The binder covers a surface of ferredoxin from Streptomyces vinaceus that is built from loops and neighbouring helices, where aromatic side chains lie among many acidic ones. The binder is a nanobody (VHH), numbered sequentially along its chain rather than by an antibody scheme. All structures and binding outcomes here come from prediction, not measurement.

Target sequence: MITPYWDPMPTARRLLSLEGAPYATFGTPVFQGEWADRNWRNVPGPFYGADTDCMQFGRDHAPGHVAFDDFHEFVYRQPVNERETEALVTAAGWEPYNNYAWDGDAHWTVEGVRTWWRERGRVREWAVAAAAEWSSYTENPSSEPQDHPVLG

Starting binder: QVQLVESGGGLVQAGGSLRLSCAASERTFSFYAAGWFRQAPGKEREFVAAIILENDRTDYADSVKGRFTISRDNNKNTISLQMNSLKPEDTAVYYCAARMKNTGSTEEPFPLHWGQGTQVTVSS

The predicted pose of the binder on its target:
């Protein structure tokens, strides 16, 4: 059975239109990221991280959807309902540069998605290497890669 | 519970310098990532500077580049912000935020903590 696509954009637009701008922690507009600056680790879909800051606030607000390399955040799972969309919008608003973006559907082509699918193993290879490096910085390092947010 | 303790704020004349410090309240905790944020009355919260302790990479808001320096103390439990060439528009409450790891823990994610803030006032 094929699960229908769920479009998060109506929910995201509604949340960002609320009086008092409750999701604009660092001011408006929230989604200012540019496609050219996107993190290569982003999965296809409407949302992506671009040149975000290094504090990783997204892990506090949307740990099931965003992760980070050594510096920048990226989306590893697109939201599929209103609750998940709210979590992602919250994470985007907590990013101090407002460098998440929400125009991914205007940029992802069929061929782009196919290419990403063929090469999706590179994100896992990166995550395994990152998890091993992370373990080397602690006195009780985990020997299992499940400590990395993408792997685990 | 571990807490972040800020110090070093105060009143200074324009062109002067201040050094802010942020320390973990318990020595079994170490910084993984830390940053400084500020908020002036009637203004939105603003990112100032951050550091990733894994590789000492730093990031600065454009408004403070060349004037402010974030660094860690070699004893690992203190993050500092050296603020030079201060301007009246730098007047704000400055907050430390940090992700800290308890030594011996493998648990992820590392929780984010905020300090209570320290006032910096730059007179013209």
């Amino acid at each position: 059975m094929i699960t229908p696509y769920w479009d998060p954009m109506p929910t995201a637009r509604r949340l960002l239109s609320l009086e008092g701008a409750p999701y604009a922690t660092f001011g408006t507009p929230v989604f200012q990221g540019e496609w050219a600056d996107r993190n290569w680790r982003n999965v296809p879909g409407p949302f992506y991280g671009a040149d975000t800051d290094c504090m990783q606030f997204g892990r506090d607000h949307a740990p099931g959807h965003v992760a980070f390399d050594d510096f920048h955040e990226f989306v590893y799972r697109q939201p599929v309902n209103e609750r998940e969309t709210e979590a992602l919008v919250t994470a985007a608003g907590w990013e101090p540069y407002n460098n998440y973006a929400w125009d991914g559907d205007a940029h992802w082509t069929v061929e782009g998605v196919r290419t990403w699918w063929r090469e999706r193993g590179r994100v896992r290879e990166w995550a395994v290497a990152a998890a091993a490096e992370w373990s080397s910085y602690t006195e009780n390092p985990s020997s299992e890669p499940q400590d990395h947010p993408v792997l685990g | 519970q571990v807490q972040l303790v800020e110090s070093g704020g105060g009143l200074v004349q324009a062109g002067g310098s201040l050094r802010l410090s942020c320390a973990a309240s318990e020595r079994t905790f170490s910084f993984y990532a830390a940053g400084w944020f500020r908020q002036a009355p009637g203004k939105e919260r603003e990112f100032v500077a951050a550091i990733i302790l894994e590789n000492d990479r730093t990031d600065y808001a454009d408004s403070v580049k060349g004037r402010f320096t974030i660094s860690r103390d070699n004893n690992k439990n203190t993050i500092s912000l050296q603020m030079n060439s201060l301007k009246p528009e730098d007047t704000a409450v400055y907050y430390c935020a940090a992700r800290m790891k308890n030594t011996g823990s493998t648990e992820e994610p590392f929780p984010l903590h905020w300090g209570q803030g320290t006032q910096v006032t730059v007179s013209s």

Each candidate is made from the best design so far, called the reference, and compared with it. Substitutions always refer to the binder.

## Candidate 1: R99T/T106K

Problem: Suppose R99T/T106K is introduced into CDR3. What happens to binding?

Solution: It is predicted to weaken. Binder R99 forms a salt bridge with target D60 and hydrogen bonds to the backbone of target M55 and Q56, while binder T106 rests on target S142. The candidate cannot be placed confidently. Threonine is short and uncharged, so losing the arginine's bonds is a plausible cause, though the lysine may contribute.

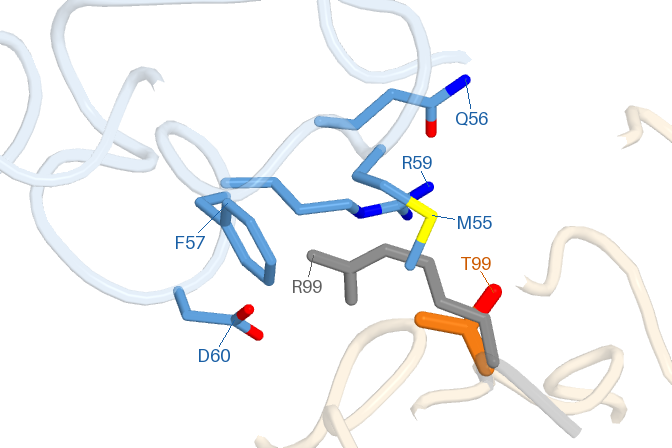
R99T laid onto the reference pose near target M55, Q56 and D60, with the old side chain gray, the new one orange and target residues blue. Only one of the repeated predictions is pictured each time, with dashes for its possible hydrogen bonds; some don't hold up in repeat predictions, and the text doesn't count them.

## Candidate 2: E108Y/L112T

Problem: Would E108Y/L112T, both in CDR3, compromise the binder's hold?

Solution: Yes, it likely would. Binder E108 lies against target W134, and binder L112 against target F57. No reliable pose emerges. Threonine offers an aromatic ring less nonpolar surface than leucine does, but its effect cannot be separated from the tyrosine's.

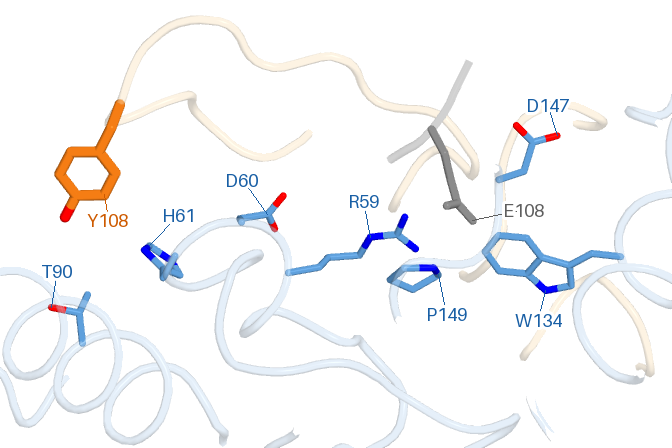
E108Y laid onto the reference pose near target R59, D60 and W134.

## Candidate 3: T106S/L112Y

Problem: Where does the CDR3 variant T106S/L112Y land relative to the reference?

Solution: On par in the prediction, so the reference stays. The serine gives up the contact with target S142. The tyrosine keeps target F57, adds packing on target M55 and hydrogen bonds to its backbone. As the pose shifts, binder R99 loses its own bond to that backbone, and the backbone of binder Y60 gains one to target Y97. Gains and losses may cancel.

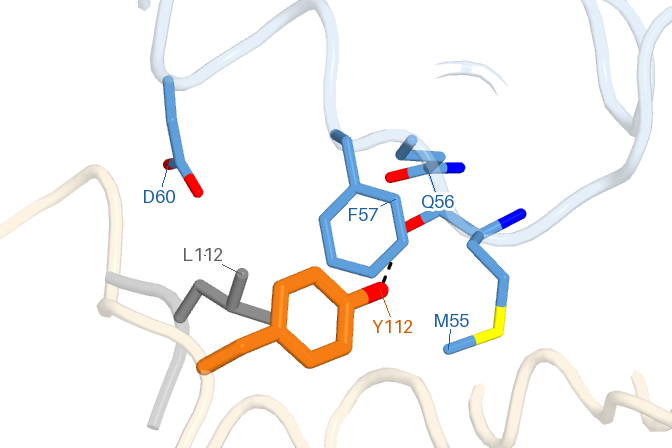
L112Y beside target M55 and F57.

## Candidate 4: R99Y/L112N

Problem: Suppose CDR3 receives R99Y/L112N. How does binding respond?

Solution: It probably weakens, and the model finds no dependable pose. Tyrosine cannot replace the arginine's charge opposite target D60, and asparagine puts a polar amide where leucine meets target F57. Either could explain the decline.

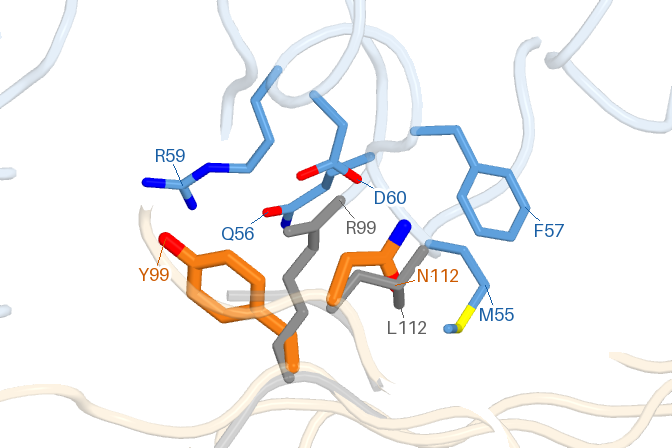
R99Y/L112N laid onto the reference pose near target M55, F57 and D60.

## Candidate 5: A50V/R99E

Problem: Would A50V in CDR2, together with R99E in CDR3, loosen the hold?

Solution: Yes, according to the prediction. Binder A50 sits against target M55, where valine needs more room. Glutamate at binder position 99 would face target D60 with a like charge. Repulsion and crowding are both possible, but the pose is too uncertain to tell.

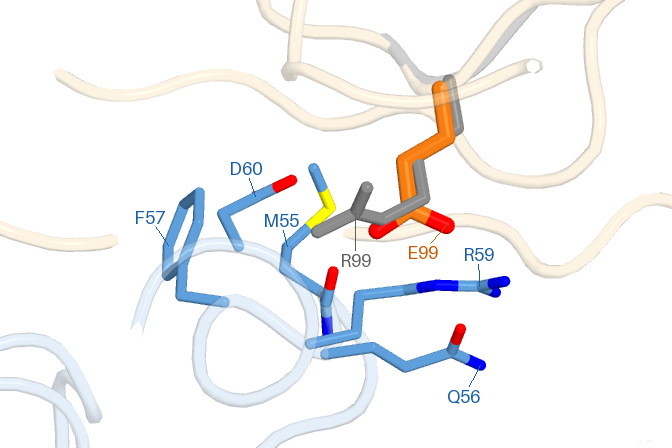
R99E laid onto the reference pose near target Q56, R59 and D60.

## Candidate 6: R99S/P109L

Problem: Where does R99S/P109L, in CDR3, stand against the reference?

Solution: Below it in predicted binding, with no trustworthy pose. Serine lacks the reach and charge to pair with target D60. Binder P109 leans on target R59, and replacing a proline may also loosen the loop, so the cause remains shared or unknown.

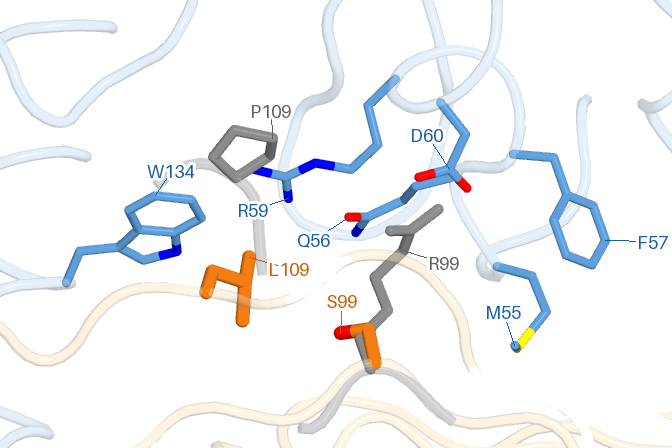
R99S/P109L laid onto the reference pose near target R59, D60 and W134.

## Candidate 7: A97D

Problem: Suppose A97D is made at the base of CDR3. What happens to binding?

Solution: It is expected to weaken. Binder A97 only grazes target M55, yet the candidate has no settled placement. A carboxylate in this nonpolar neighbourhood would probably shed water without finding a partner.

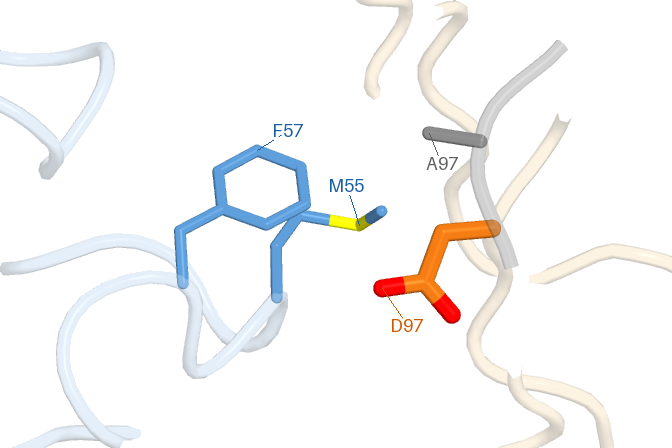
A97D beside target M55 and F57.

## Candidate 8: M100L

Problem: Would M100L in CDR3 compromise the hold?

Solution: Unlikely; the hold is predicted to tighten, and M100L joins the reference. Neither side chain touches the target consistently. Elsewhere, the backbone of binder Y60 gains a hydrogen bond to target Y97, while binder E108 comes near the like charge of target D60. The contacts do not clearly explain the gain, which may come through loop shape.

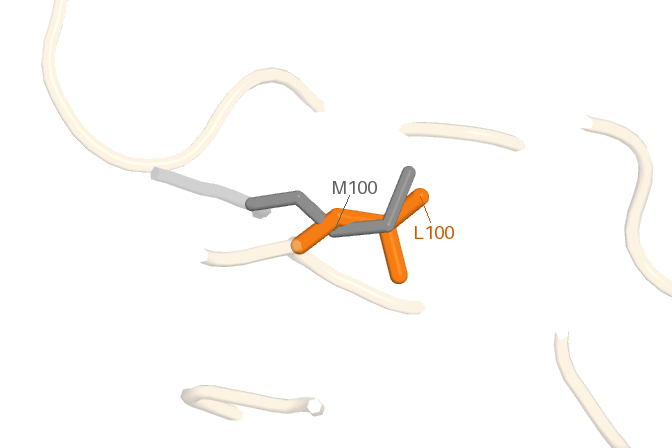
M100L, with no target residue close enough to be drawn.

## Candidate 9: Y32F/G35D

Problem: Where does the CDR1 variant Y32F/G35D land?

Solution: Far below the reference in the prediction, without a credible pose. Binder Y32 brushes target Q56 and F68, and binder G35 brushes target M55. Phenylalanine removes only a hydroxyl, whereas aspartate adds bulk and charge beside the methionine. The aspartate seems the likelier cause, but is not tested alone.

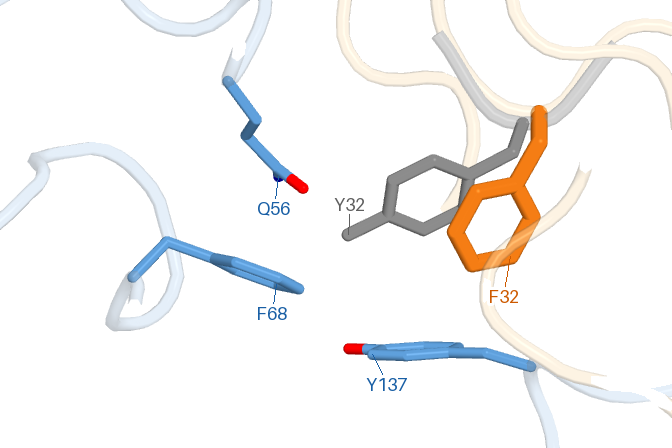
Y32F laid onto the reference pose near target Q56, F68 and Y137.

## Candidate 10: D59V

Problem: Suppose D59V is introduced into CDR2. What becomes of binding?

Solution: It probably weakens. Binder D59 contacts target F71 and Y97, and hydrogen bonds to the latter. Valine packs against target P96 and Y97, but its side chain cannot hydrogen bond. The pose shifts, and in the framework, binder F37 loses target F26 and M55 while binder F47 loses target Y97. A polar group here may help keep the binder aligned.

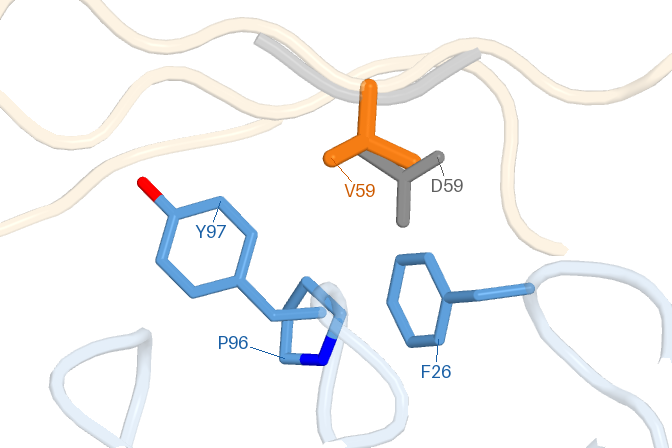
D59V near target F26, P96 and Y97, with the old binder laid onto the new pose.

## Candidate 11: D59E/E108V

Problem: Would D59E in CDR2, with E108V in CDR3, compromise the hold?

Solution: Unlikely; the modelled hold tightens, and both substitutions enter the reference. Binder E59 trades target F71 and Y97 for packing on target D53 and C54 and a hydrogen bond to the C54 backbone, despite the nearby charge of D53. Binder Y60 loses its backbone bond to target Y97. The valine just skims target W134, but removes a negative charge near target D60. That relief may help, although neither substitution can be credited alone.

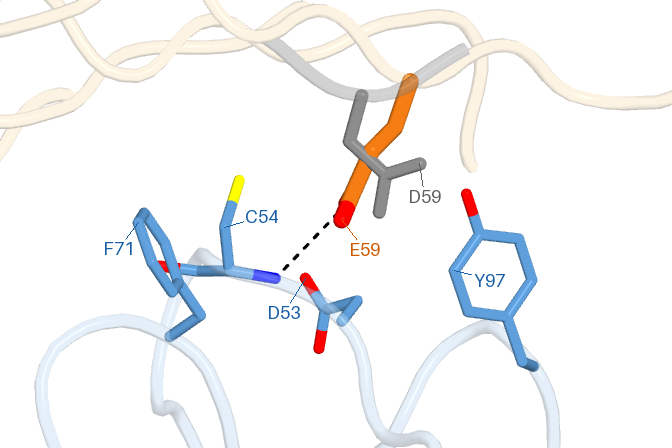
D59E among target D53, C54, F71 and Y97.

## Candidate 12: G104D/S105F

Problem: Where does G104D/S105F, in CDR3, fall relative to the reference?

Solution: Far below it in computed binding, with no clear pose. Binder G104 lightly touches target E139 and N140, and binder S105 target T138. Aspartate would approach an acidic residue and restrict a flexible backbone, while phenylalanine demands much more room. Either might disrupt the loop.

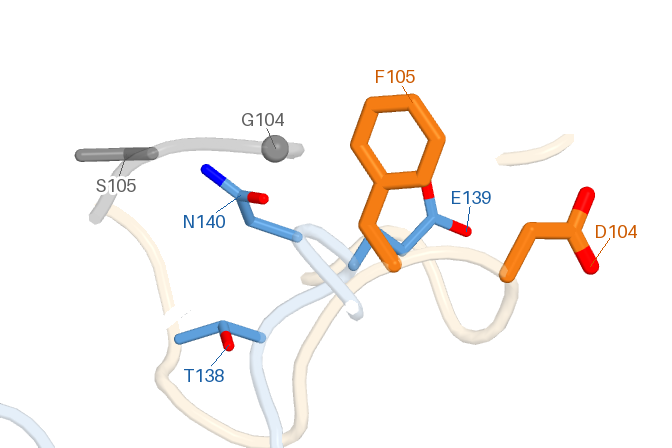
G104D/S105F laid onto the reference pose near target T138, E139 and N140.

## Candidate 13: L112Q

Problem: Suppose CDR3 carries L112Q. What happens to binding?

Solution: It is predicted to weaken sharply, and the binder is no longer placed with confidence. An amide replaces the leucine against target F57. Since the candidates with threonine or asparagine also decline and the one with tyrosine holds level, this position appears to need a broad hydrophobic face.

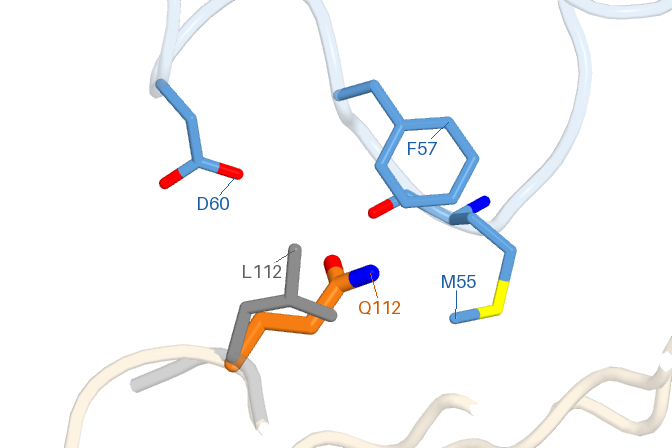
L112Q laid onto the reference pose near target M55, F57 and D60.

## Candidate 14: R57Q/R99L

Problem: Would R57Q in CDR2, with R99L in CDR3, compromise the hold?

Solution: Yes, severely in the prediction, leaving the pose unresolved. Binder R57 lies against target F71. Binder R99 now packs on target Q56 and R59, despite the latter's like charge, while keeping its salt bridge and backbone bonds. Leucine's side chain can make none of those bonds, and the pair removes positive charge facing an acidic surface. Either loss may matter.

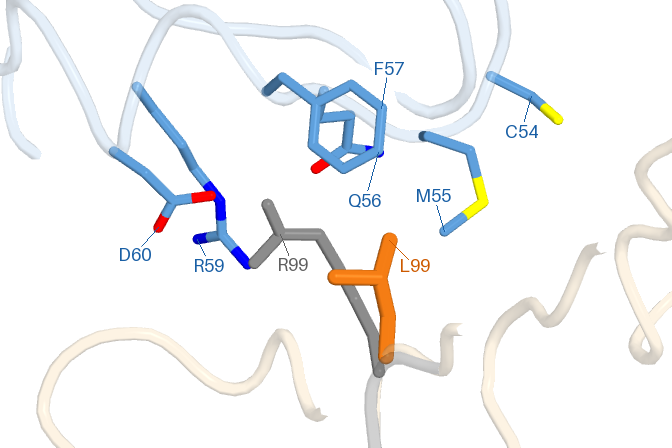
R99L laid onto the reference pose near target M55, Q56, R59 and D60.

## Candidate 15: I52K/E59D

Problem: Where does the CDR2 variant I52K/E59D land?

Solution: Above the reference in predicted binding, so both substitutions are kept. Binder I52 packs on target C54 and F71. Lysine retains C54 and adds a salt bridge to target D70 and a hydrogen bond to its backbone. The restored binder D59 hydrogen bonds to target Y97 and the C54 backbone, still near the charge of target D53.

Binder R57 gains bonds to the backbone of target T52 and F71, and binder Y60 regains its bond to target Y97. Binder R99 eases away from target Q56 and R59, and binder F110 loses a backbone bond to target R59. The new charge pair is an appealing explanation, but is not isolated.

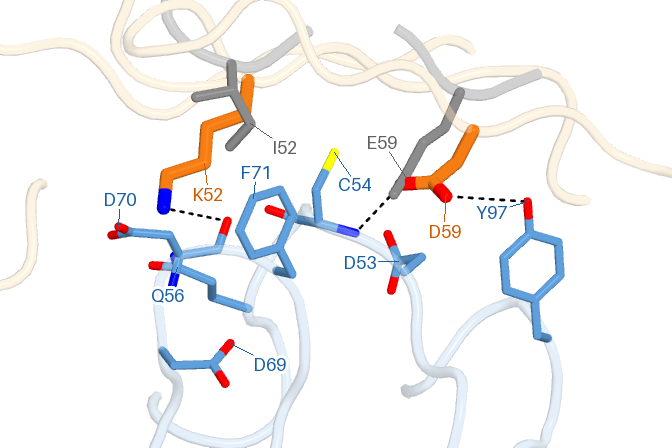
I52K/E59D among target D53, C54, D70 and Y97.

## Candidate 16: F29S/S105F

Problem: Suppose F29S in CDR1 accompanies S105F in CDR3. How does binding change?

Solution: It likely weakens greatly, with no convincing pose. Neither original residue has a lasting target contact, so contacts do not explain this. Binder F29 may support the fold of CDR1, or phenylalanine at binder position 105 may disturb CDR3.

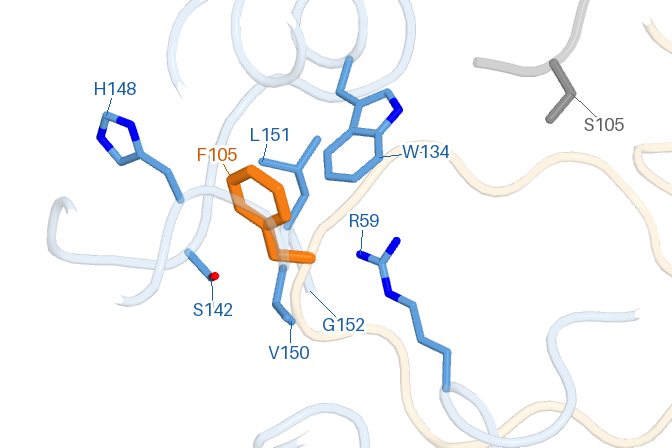
S105F laid onto the reference pose near target W134, S142 and H148.

## Candidate 17: R57T

Problem: Would R57T in CDR2 compromise the hold?

Solution: Yes, the predicted loss is large and the placement becomes uncertain. Binder R57 lies along target F71 and hydrogen bonds to the backbone of target T52 and F71. Threonine is probably too short to do both. With the earlier glutamine candidate, this suggests a need for arginine's reach and charged tip.

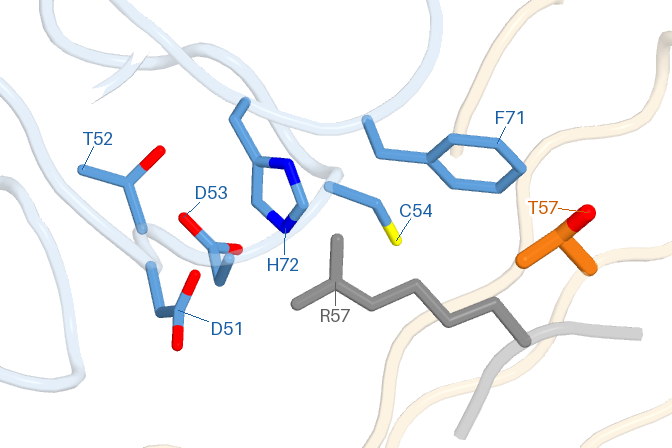
R57T near target T52, D53 and F71.

## Candidate 18: A33D/A34M

Problem: Where does the CDR1 variant A33D/A34M land?

Solution: Far below the reference in the prediction, with no firm pose. Both alanines barely reach target M55, and binder A33 also grazes target C54. Aspartate would bring charge toward an already acidic loop, and methionine might crowd the binder's interior. Their effects cannot be separated.

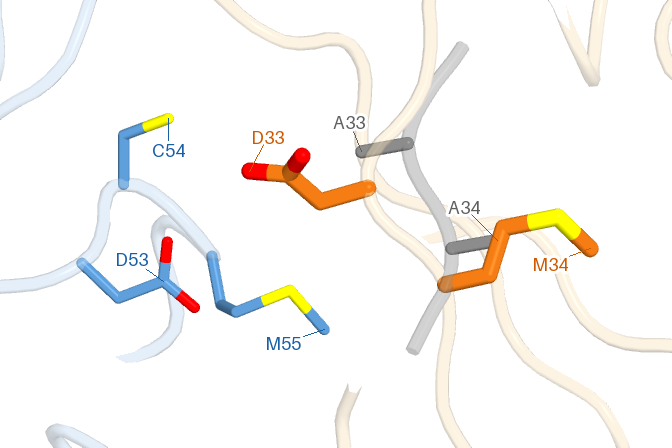
A33D/A34M near target D53, C54 and M55.

## What this target wants

The best design is candidate 15, which differs from the start by I52K/M100L/E108V. Its predicted binding is far better than the starting binder's, and its modelled interface is moderately confident.

Final binder: QVQLVESGGGLVQAGGSLRLSCAASERTFSFYAAGWFRQAPGKEREFVAAIKLENDRTDYADSVKGRFTISRDNNKNTISLQMNSLKPEDTAVYYCAARLKNTGSTEVPFPLHWGQGTQVTVSS

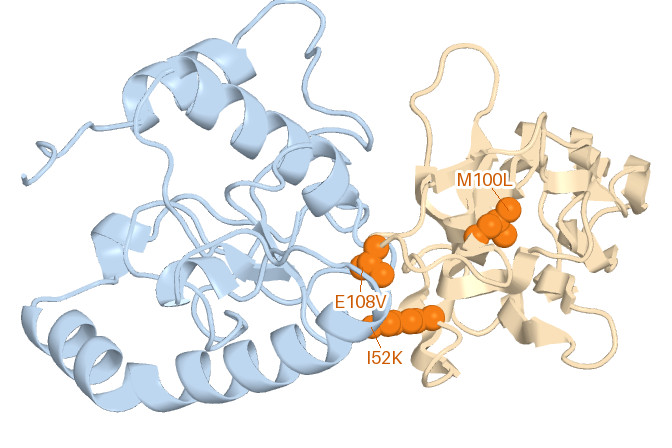
The whole final complex, with the target pale blue, the binder pale orange and the side chains that differ from the start as orange spheres.

The predictions favor long, positively charged side chains facing the target's acids and backbone: binder K52 at target D70, binder R57 along target T52 and F71, and binder R99 at target D60. Every candidate replacing R99 declines, though always with a second substitution. Binder position 59 appears to need a hydrogen-bonding side chain, with aspartate or glutamate both workable.

They also favor a large hydrophobic residue at binder position 112, against target F57. Framework residues, untested here, extend the packing: binder F37 and R45 meet target F26, binder F47 meets target P96 and Y97, and binder W114 meets target F57 and W94. Binder L100 helps, apparently indirectly, and V108 is retained without separate evidence.

The predictions discourage shortening the interface arginines, putting small or amide side chains against target F57, and adding charge or bulk to the small binder residues around target M55.